# Exploring a minibinder's interface with a Robinsoniella protein

The target was a DUF2383 domain-containing protein from Robinsoniella.

Target sequence: MITNAEQEILYGICKESKTALLDIHTILSKVYDDELALDLNLQAARYSRLEEKAADSLREKGISDTALKLGDRTKRWASLQAGTVFNVSTSHIADMMIQKKEERLTEVKKTVDHNPVVHNMVYELAEEFLGFEEDTIRILKSYL

Starting minibinder: SIEEIEDEHFRKQDQLLQEFIRKVKKEAKNKSPEEAEKIRKEYWKEFLEKLDELVEKYEKKEEEEEKQ

The predicted pose of the binder on its target:
Amino acid sequence: MITNAEQEILYGICKESKTALLDIHTILSKVYDDELALDLNLQAARYSRLEEKAADSLREKGISDTALKLGDRTKRWASLQAGTVFNVSTSHIADMMIQKKEERLTEVKKTVDHNPVVHNMVYELAEEFLGFEEDTIRILKSYL
Amino acid sequence: SIEEIEDEHFRKQDQLLQEFIRKVKKEAKNKSPEEAEKIRKEYWKEFLEKLDELVEKYEKKEEEEEKQ
Repeated sequence: MITNAEQEILYGICKESKTALLDIHTILSKVYDDELALDLNLQAARYSRLEEKAADSLREKGISDTALKLGDRTKRWASLQAGTVFNVSTSHIADMMIQKKEERLTEVKKTVDHNPVVHNMVYELAEEFLGFEEDTIRILKSYL
Repeated sequence: SIEEIEDEHFRKQDQLLQEFIRKVKKEAKNKSPEEAEKIRKEYWKEFLEKLDELVEKYEKKEEEEEKQ
């Protein structure tokens, strides 16, 4: 049995993982650096697992996650295009992806702060997401 | 289907981006950096307006499909 607070956290993890996958898939075709491309693909795999865990937990309670709205997907895509149509340097792409990670980190932190929960598996999944964002920000900084 | 509607939207989204790129390349040719930047900003604004219209159109199509 999950609480309303746990549901909000799971929904947030699912949404932000989908958002991260969108960001990576939007930018990968522009990445020339093979090491950065590998790092981003490994990150996509991890976001896919995080999204799956959150969605499975919601589904066990009869709660369906929803796809990102078409308008939100389009705005996210356009934001990345604005920065990369005329500049695809490795350091610039890394900087943009760091900024996207900071945004996601902030959103999940807010969700956790506004939805206090006991230290259970939902809490641990949120900590996994936050730690992954922080760890991969450090990785991306090596390309700056 | 929803998948077909979104596939069509993303194809048209890419067409709008390519049109923007072509217009900027054509109009900014042989311009100063300052003039080229002004041209890019003006066409980017036009592109975003078209993109908003595209989203509105396809969101309505999704709503209609979901009512079935």

Every structure and outcome here reflects a computer prediction of the interface rather than a laboratory measurement.

## Candidate 1

Changing the binder's Q to H at position 13 and E to W at position 62 was expected to reduce affinity sharply. Q13, in the first helix, had hydrogen-bonded to target T74 and rested against W77, while E62, in the second, had touched target L70. The new complex could not be placed reliably, leaving the cause unclear. The starting design remained the template, the best design so far.

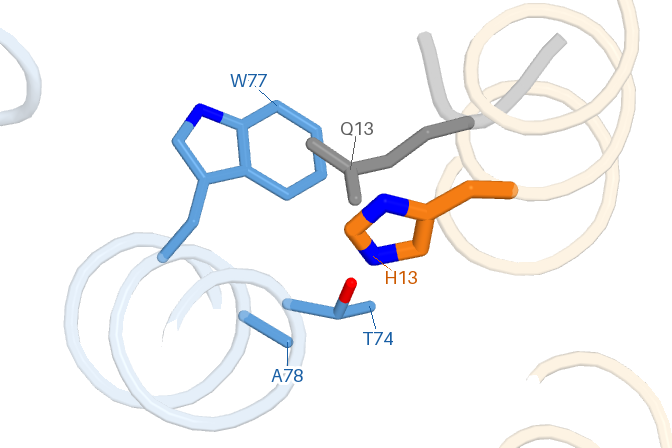
Q to H at position 13 near target T74, W77 and A78, with the old side chain gray, the new one orange and target residues blue. Here and below, any dashes link polar atoms that lie close in one sampled model; a bond that most other predictions lack is treated as absent in the text.

## Candidate 2

Two substitutions, E to L at position 6 and Q to M at position 13, were expected to hurt. L6 only grazed target L70, whereas E6 had formed a salt bridge with R73. M13 lay against target T74 and W77 without glutamine's hydrogen bond. Either lost polar interaction may have mattered, and the template stayed.

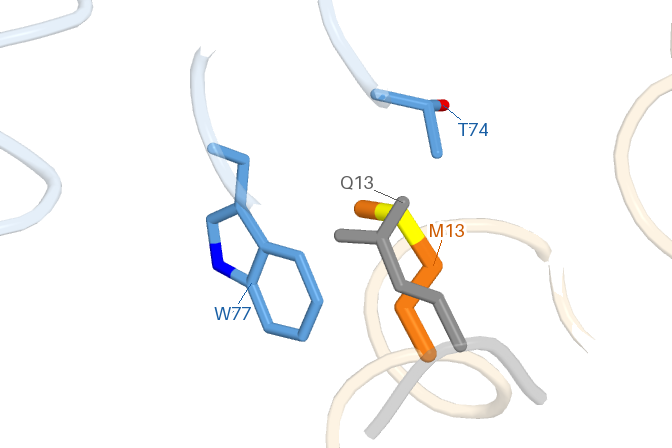
Q to M at position 13, with target T74 and W77.

## Candidate 3

Pairing F to W at position 10 with F to Q at position 20 was expected to hurt badly, so neither was kept. The larger W10 still touched target R73 but traded L70 for L22 and W77. Polar Q20 made no lasting contact where phenylalanine had met target F86. Losing that aromatic pairing was one plausible cost.

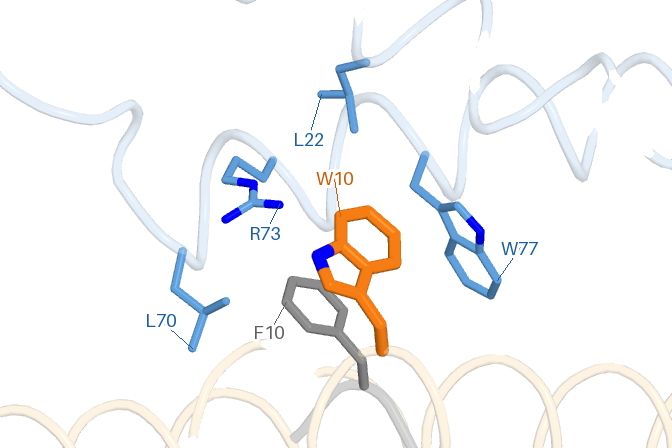
F to W at position 10, with target L22, L70, R73 and W77.

## Candidate 4

On its own, Q to R at position 13 was expected to enhance affinity, and this candidate became the template. Arginine preserved the hydrogen bond to target T74 and the contact with W77. Elsewhere, binder E6 reached target L70 and binder V55 reached G71. A long, positively charged side chain can lie favorably along a tryptophan ring, which may explain the gain.

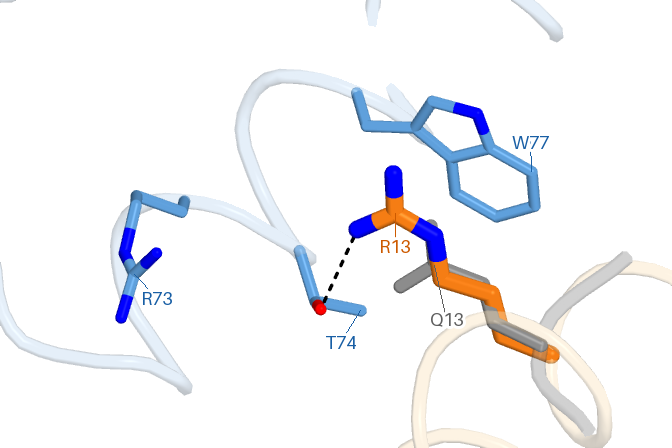
Q to R at position 13, with target R73, T74 and W77.

## Candidate 5

The substitution W to F at position 44, in the second helix, was expected to leave affinity about the same. The smaller ring exchanged target Q81 for A78 and S79 while retaining A82. Binder F20 and K25 gained contact with target V85, but E6 lost its salt bridge to target R73. These shifts may have canceled out, and the template stood.

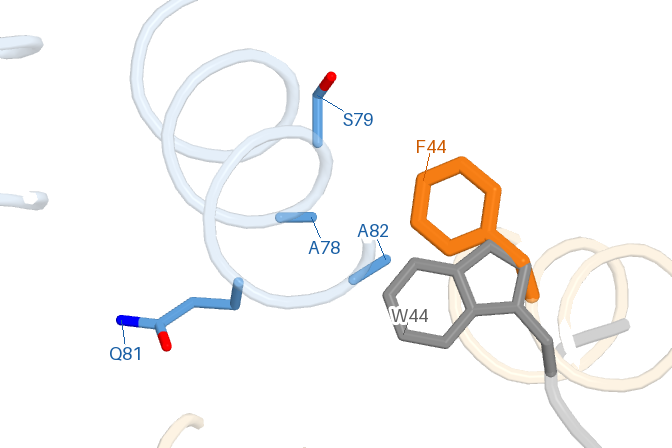
W to F at position 44, with target A78, S79, Q81 and A82.

## Candidate 6

Going from E to D at position 8 was expected to make little difference. Neither acidic side chain engaged the target consistently, so shortening it probably disturbed nothing important. The substitution was not kept.

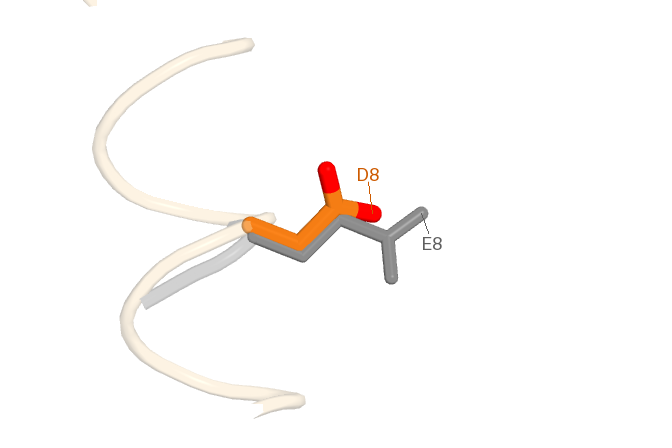
E to D at position 8, with no target residue close enough to draw.

## Candidate 7

Together, L to D at position 51 and E to D at position 59 were expected to reduce affinity greatly. L51 had sat against target T74 and W77, whereas D51 formed a salt bridge with K75. D59 lost glutamate's contact with target L70 and its hydrogen bond to the G71 backbone. The binder shifted position, and the new charge pair apparently could not repay these losses. Both were dropped.

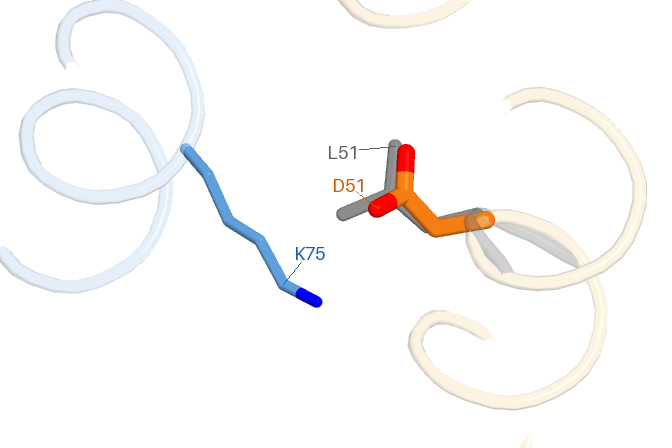
L to D at position 51 beside target K75, with the old binder overlaid on the new pose.

## Candidate 8

Combining H to F at position 9 with R to L at position 40 was expected to help. F9 stayed against target L70, giving up histidine's hydrogen bond to T74. L40 covered target V85 as well as F86, which arginine had already touched, and binder A28 and A36 also reached F86. Better nonpolar matching may have outweighed the lost polar contacts, including binder E6's salt bridge. This pair entered the template.

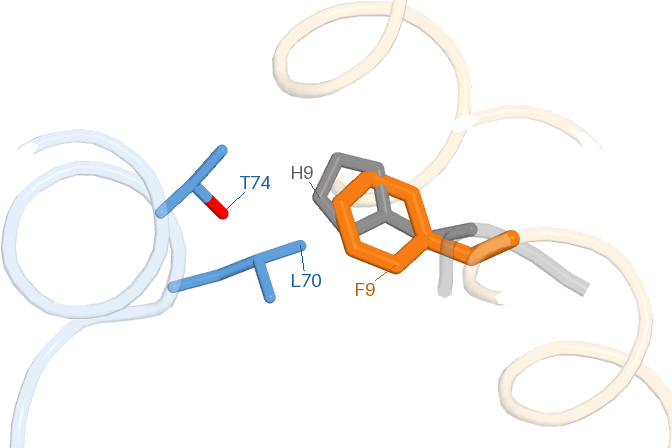
H to F at position 9, with target L70 and T74.

## Candidate 9

With A to S at position 36 and W to F at position 44, affinity was expected to be enhanced, and both were carried forward. Their partners did not change: target F86 for position 36, and target A78, S79 and A82 for position 44. Binder F47 gained target W77, and Y58 replaced E59 against target L70. F44 alone had been neutral in an earlier template, so the credit could not be assigned.

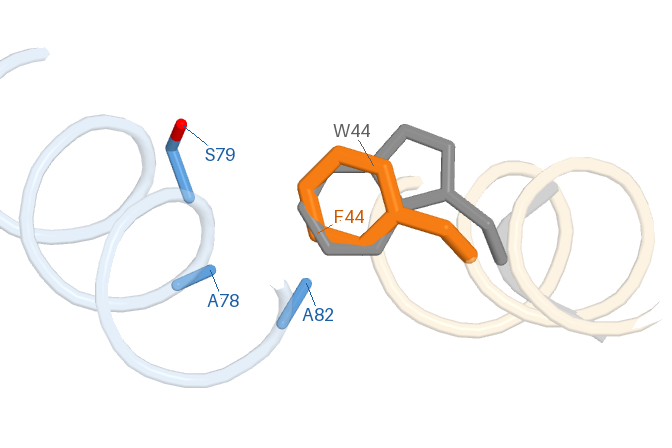
W to F at position 44, with target A78, S79 and A82.

## Candidate 10

Replacing F with L at position 47 was expected to have little effect on affinity. Phenylalanine had pressed against target W77 and A78, while leucine merely brushed A78. The ring's contacts therefore seemed dispensable here, although the template retained F47.

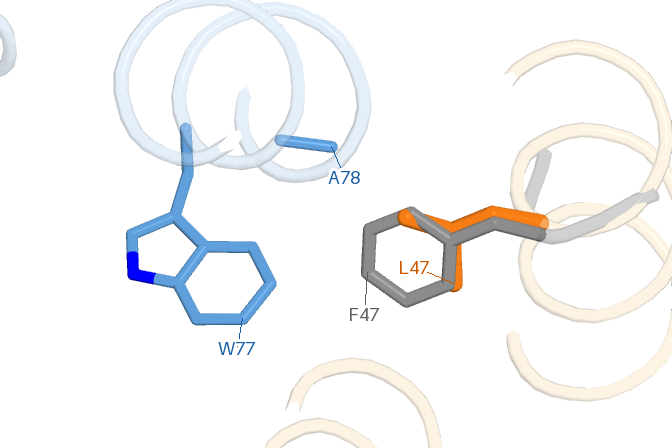
F to L at position 47, with target W77 and A78.

## Candidate 11

The change from I to T at position 21 was expected neither to help nor to hurt. Both side chains only skimmed target V85, which probably left room for a smaller, more polar residue. The template kept I21.

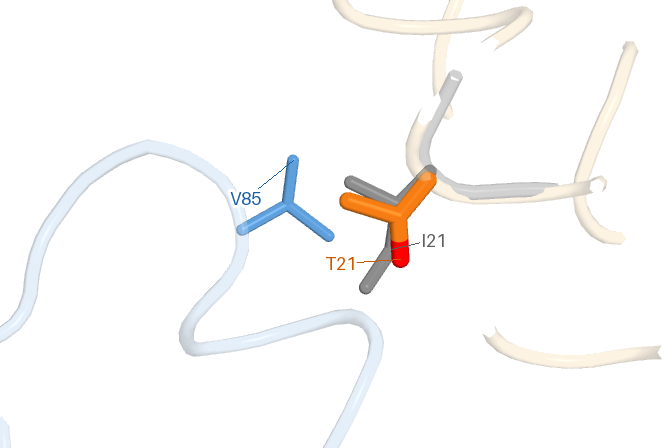
I to T at position 21, with target V85.

## Candidate 12

A large reduction in affinity was expected from R to Y at position 13. In this template, arginine's only steady partner was target W77. Tyrosine kept it and added target T74, including a backbone hydrogen bond, but binder F47 lost W77 and V55 lost target L70. The rigid, uncharged ring may have unsettled the packing despite its own new contacts. R13 stayed.

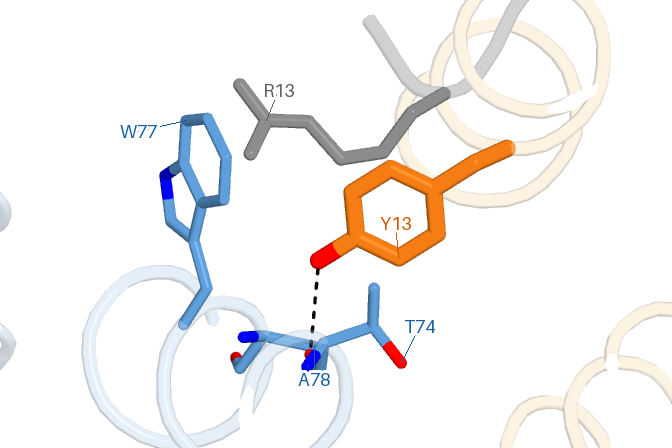
R to Y at position 13, with target T74, W77 and A78.

## Candidate 13

Substituting R to V at position 13 was expected to hurt. Valine touched target T74 as well as W77, but binder F47 lost W77, and V55 lost target L70 and T74. As with tyrosine, touching W77 was not enough, suggesting that arginine's charge or flexible reach mattered. The template was unchanged.

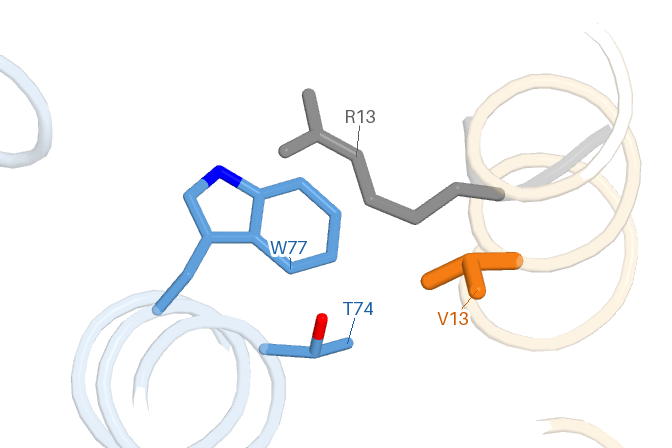
R to V at position 13, with target T74 and W77.

## Candidate 14

The combination of K to F at position 25 and S to Y at position 36 was expected to hurt considerably. F25 added target F86 to lysine's contact with V85, and Y36 met F86 as serine had. However, binder A28 and L40 lost their hold on this target loop. The added rings may have crowded them out, and neither was kept.

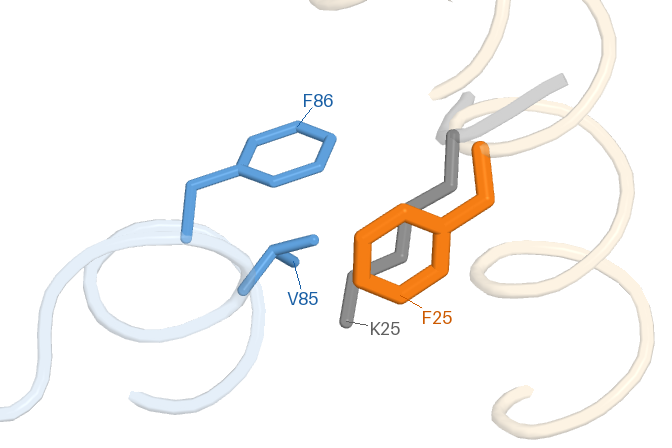
K to F at position 25, with target V85 and F86.

## Candidate 15

Affinity was expected to be much reduced by F to L at position 9 plus V to M at position 24. L9 still met target L70, and M24 still met target F86. Yet binder K25 and L40 lost target V85, and S36 lost F86. The longer methionine may have displaced the loop, though the missing ring at position 9 could also have contributed. The template stayed.

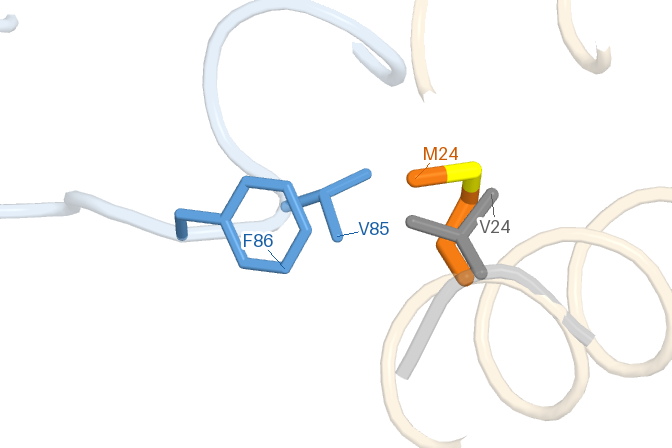
V to M at position 24, with target V85 and F86.

## Candidate 16

Changing F to H at position 9 and F to I at position 44 was expected to reduce affinity. H9 remained against target L70, but I44 kept only target A82, losing A78 and S79. A branched side chain may cover this stretch of helix less well than a flat ring, although histidine could share the blame. Both were set aside.

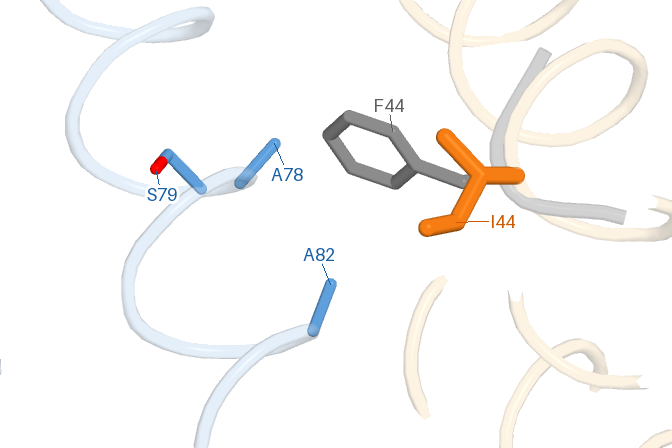
F to I at position 44, with target A78, S79 and A82.

## Candidate 17

Little change in affinity was expected from F to Y at position 44. Tyrosine kept target A78 and A82 and hydrogen-bonded to the S79 backbone, while binder Y58 lost target L70. The site seemed to accept several aromatic side chains, with no net reward for the hydrogen bond. F44 remained.

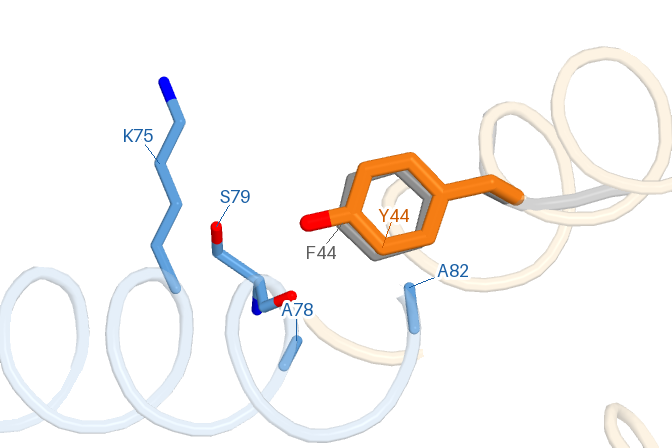
F to Y at position 44, with target K75, A78, S79 and A82.

## Candidate 18

Shortening L to V at position 40 was expected to leave affinity roughly unchanged. Valine retained target F86 and exchanged V85 for A82, while binder K25 also reached F86. Either aliphatic residue appeared to fit, and the template kept leucine.

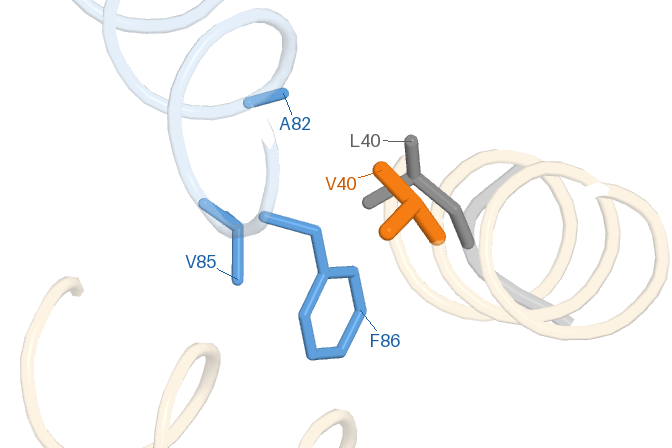
L to V at position 40, with target A82, V85 and F86.

## Candidate 19

Introducing L to M at position 17 and L to F at position 40 was expected to hurt severely. M17 kept leucine's partners, target W77 and Q81, and F40 added target A82 to V85 and F86. Meanwhile, binder F20 lost A82, K25 traded V85 for F86, and A28 lost F86. Crowding by F40 was plausible, though methionine's role was not isolated. Neither was adopted.

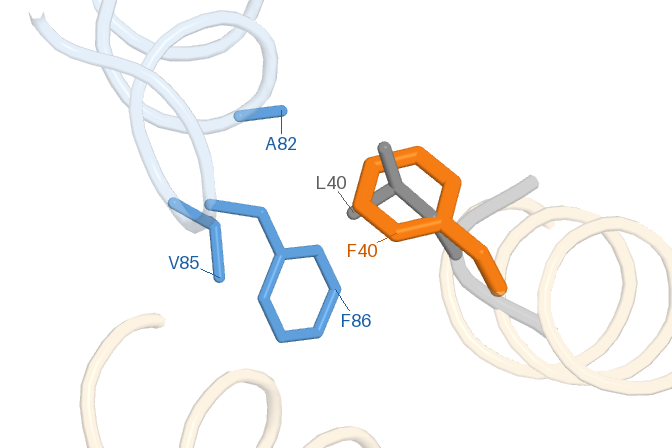
L to F at position 40, with target A82, V85 and F86.

## The final design

Candidate 9 was the best overall, with a confidently predicted interface and a large expected gain in affinity over the start. It carried H to F at position 9, Q to R at position 13, A to S at position 36, R to L at position 40 and W to F at position 44.

Final sequence: SIEEIEDEFFRKRDQLLQEFIRKVKKEAKNKSPEESEKILKEYFKEFLEKLDELVEKYEKKEEEEEKQ

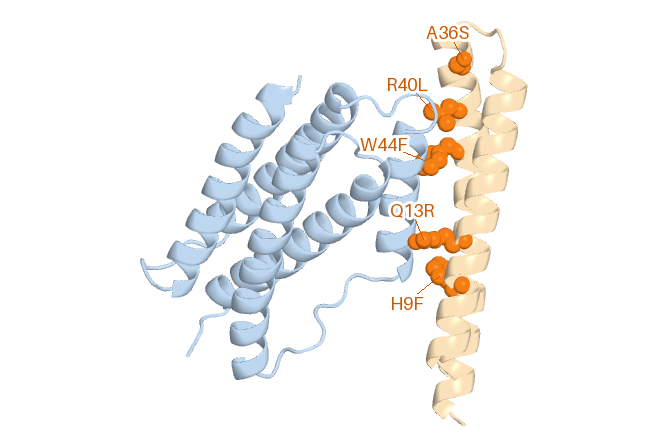
The final complex, with the target pale blue, the binder pale orange and side chains that differ from the start as orange spheres.

## What this target wants

The predictions favored a largely nonpolar face along the target helix from L70 to A82. Binder F9, V55 and Y58 met target L70, and L51 covered T74, while binder D52 formed a salt bridge with K75. Against target W77, which binder L17 and F47 also touched, arginine was the preferred residue at position 13. Position 44 accepted F, W or Y beside target A78, S79 and A82, with binder F20 also against A82.

Around the target's V85 and F86 loop, the predictions favored modest side chains: binder V24, A28 and S36, the flexible K25, and L or V at position 40. Binder positions 8, 21 and 47 tolerated the substitutions tried.

The predictions argued against tyrosine or valine at position 13. They also disfavored extra bulk around the loop and polar replacements for binder F20 or L51, though that evidence came from paired substitutions. Extra contacts at one position were a poor guide when other binder residues lost theirs.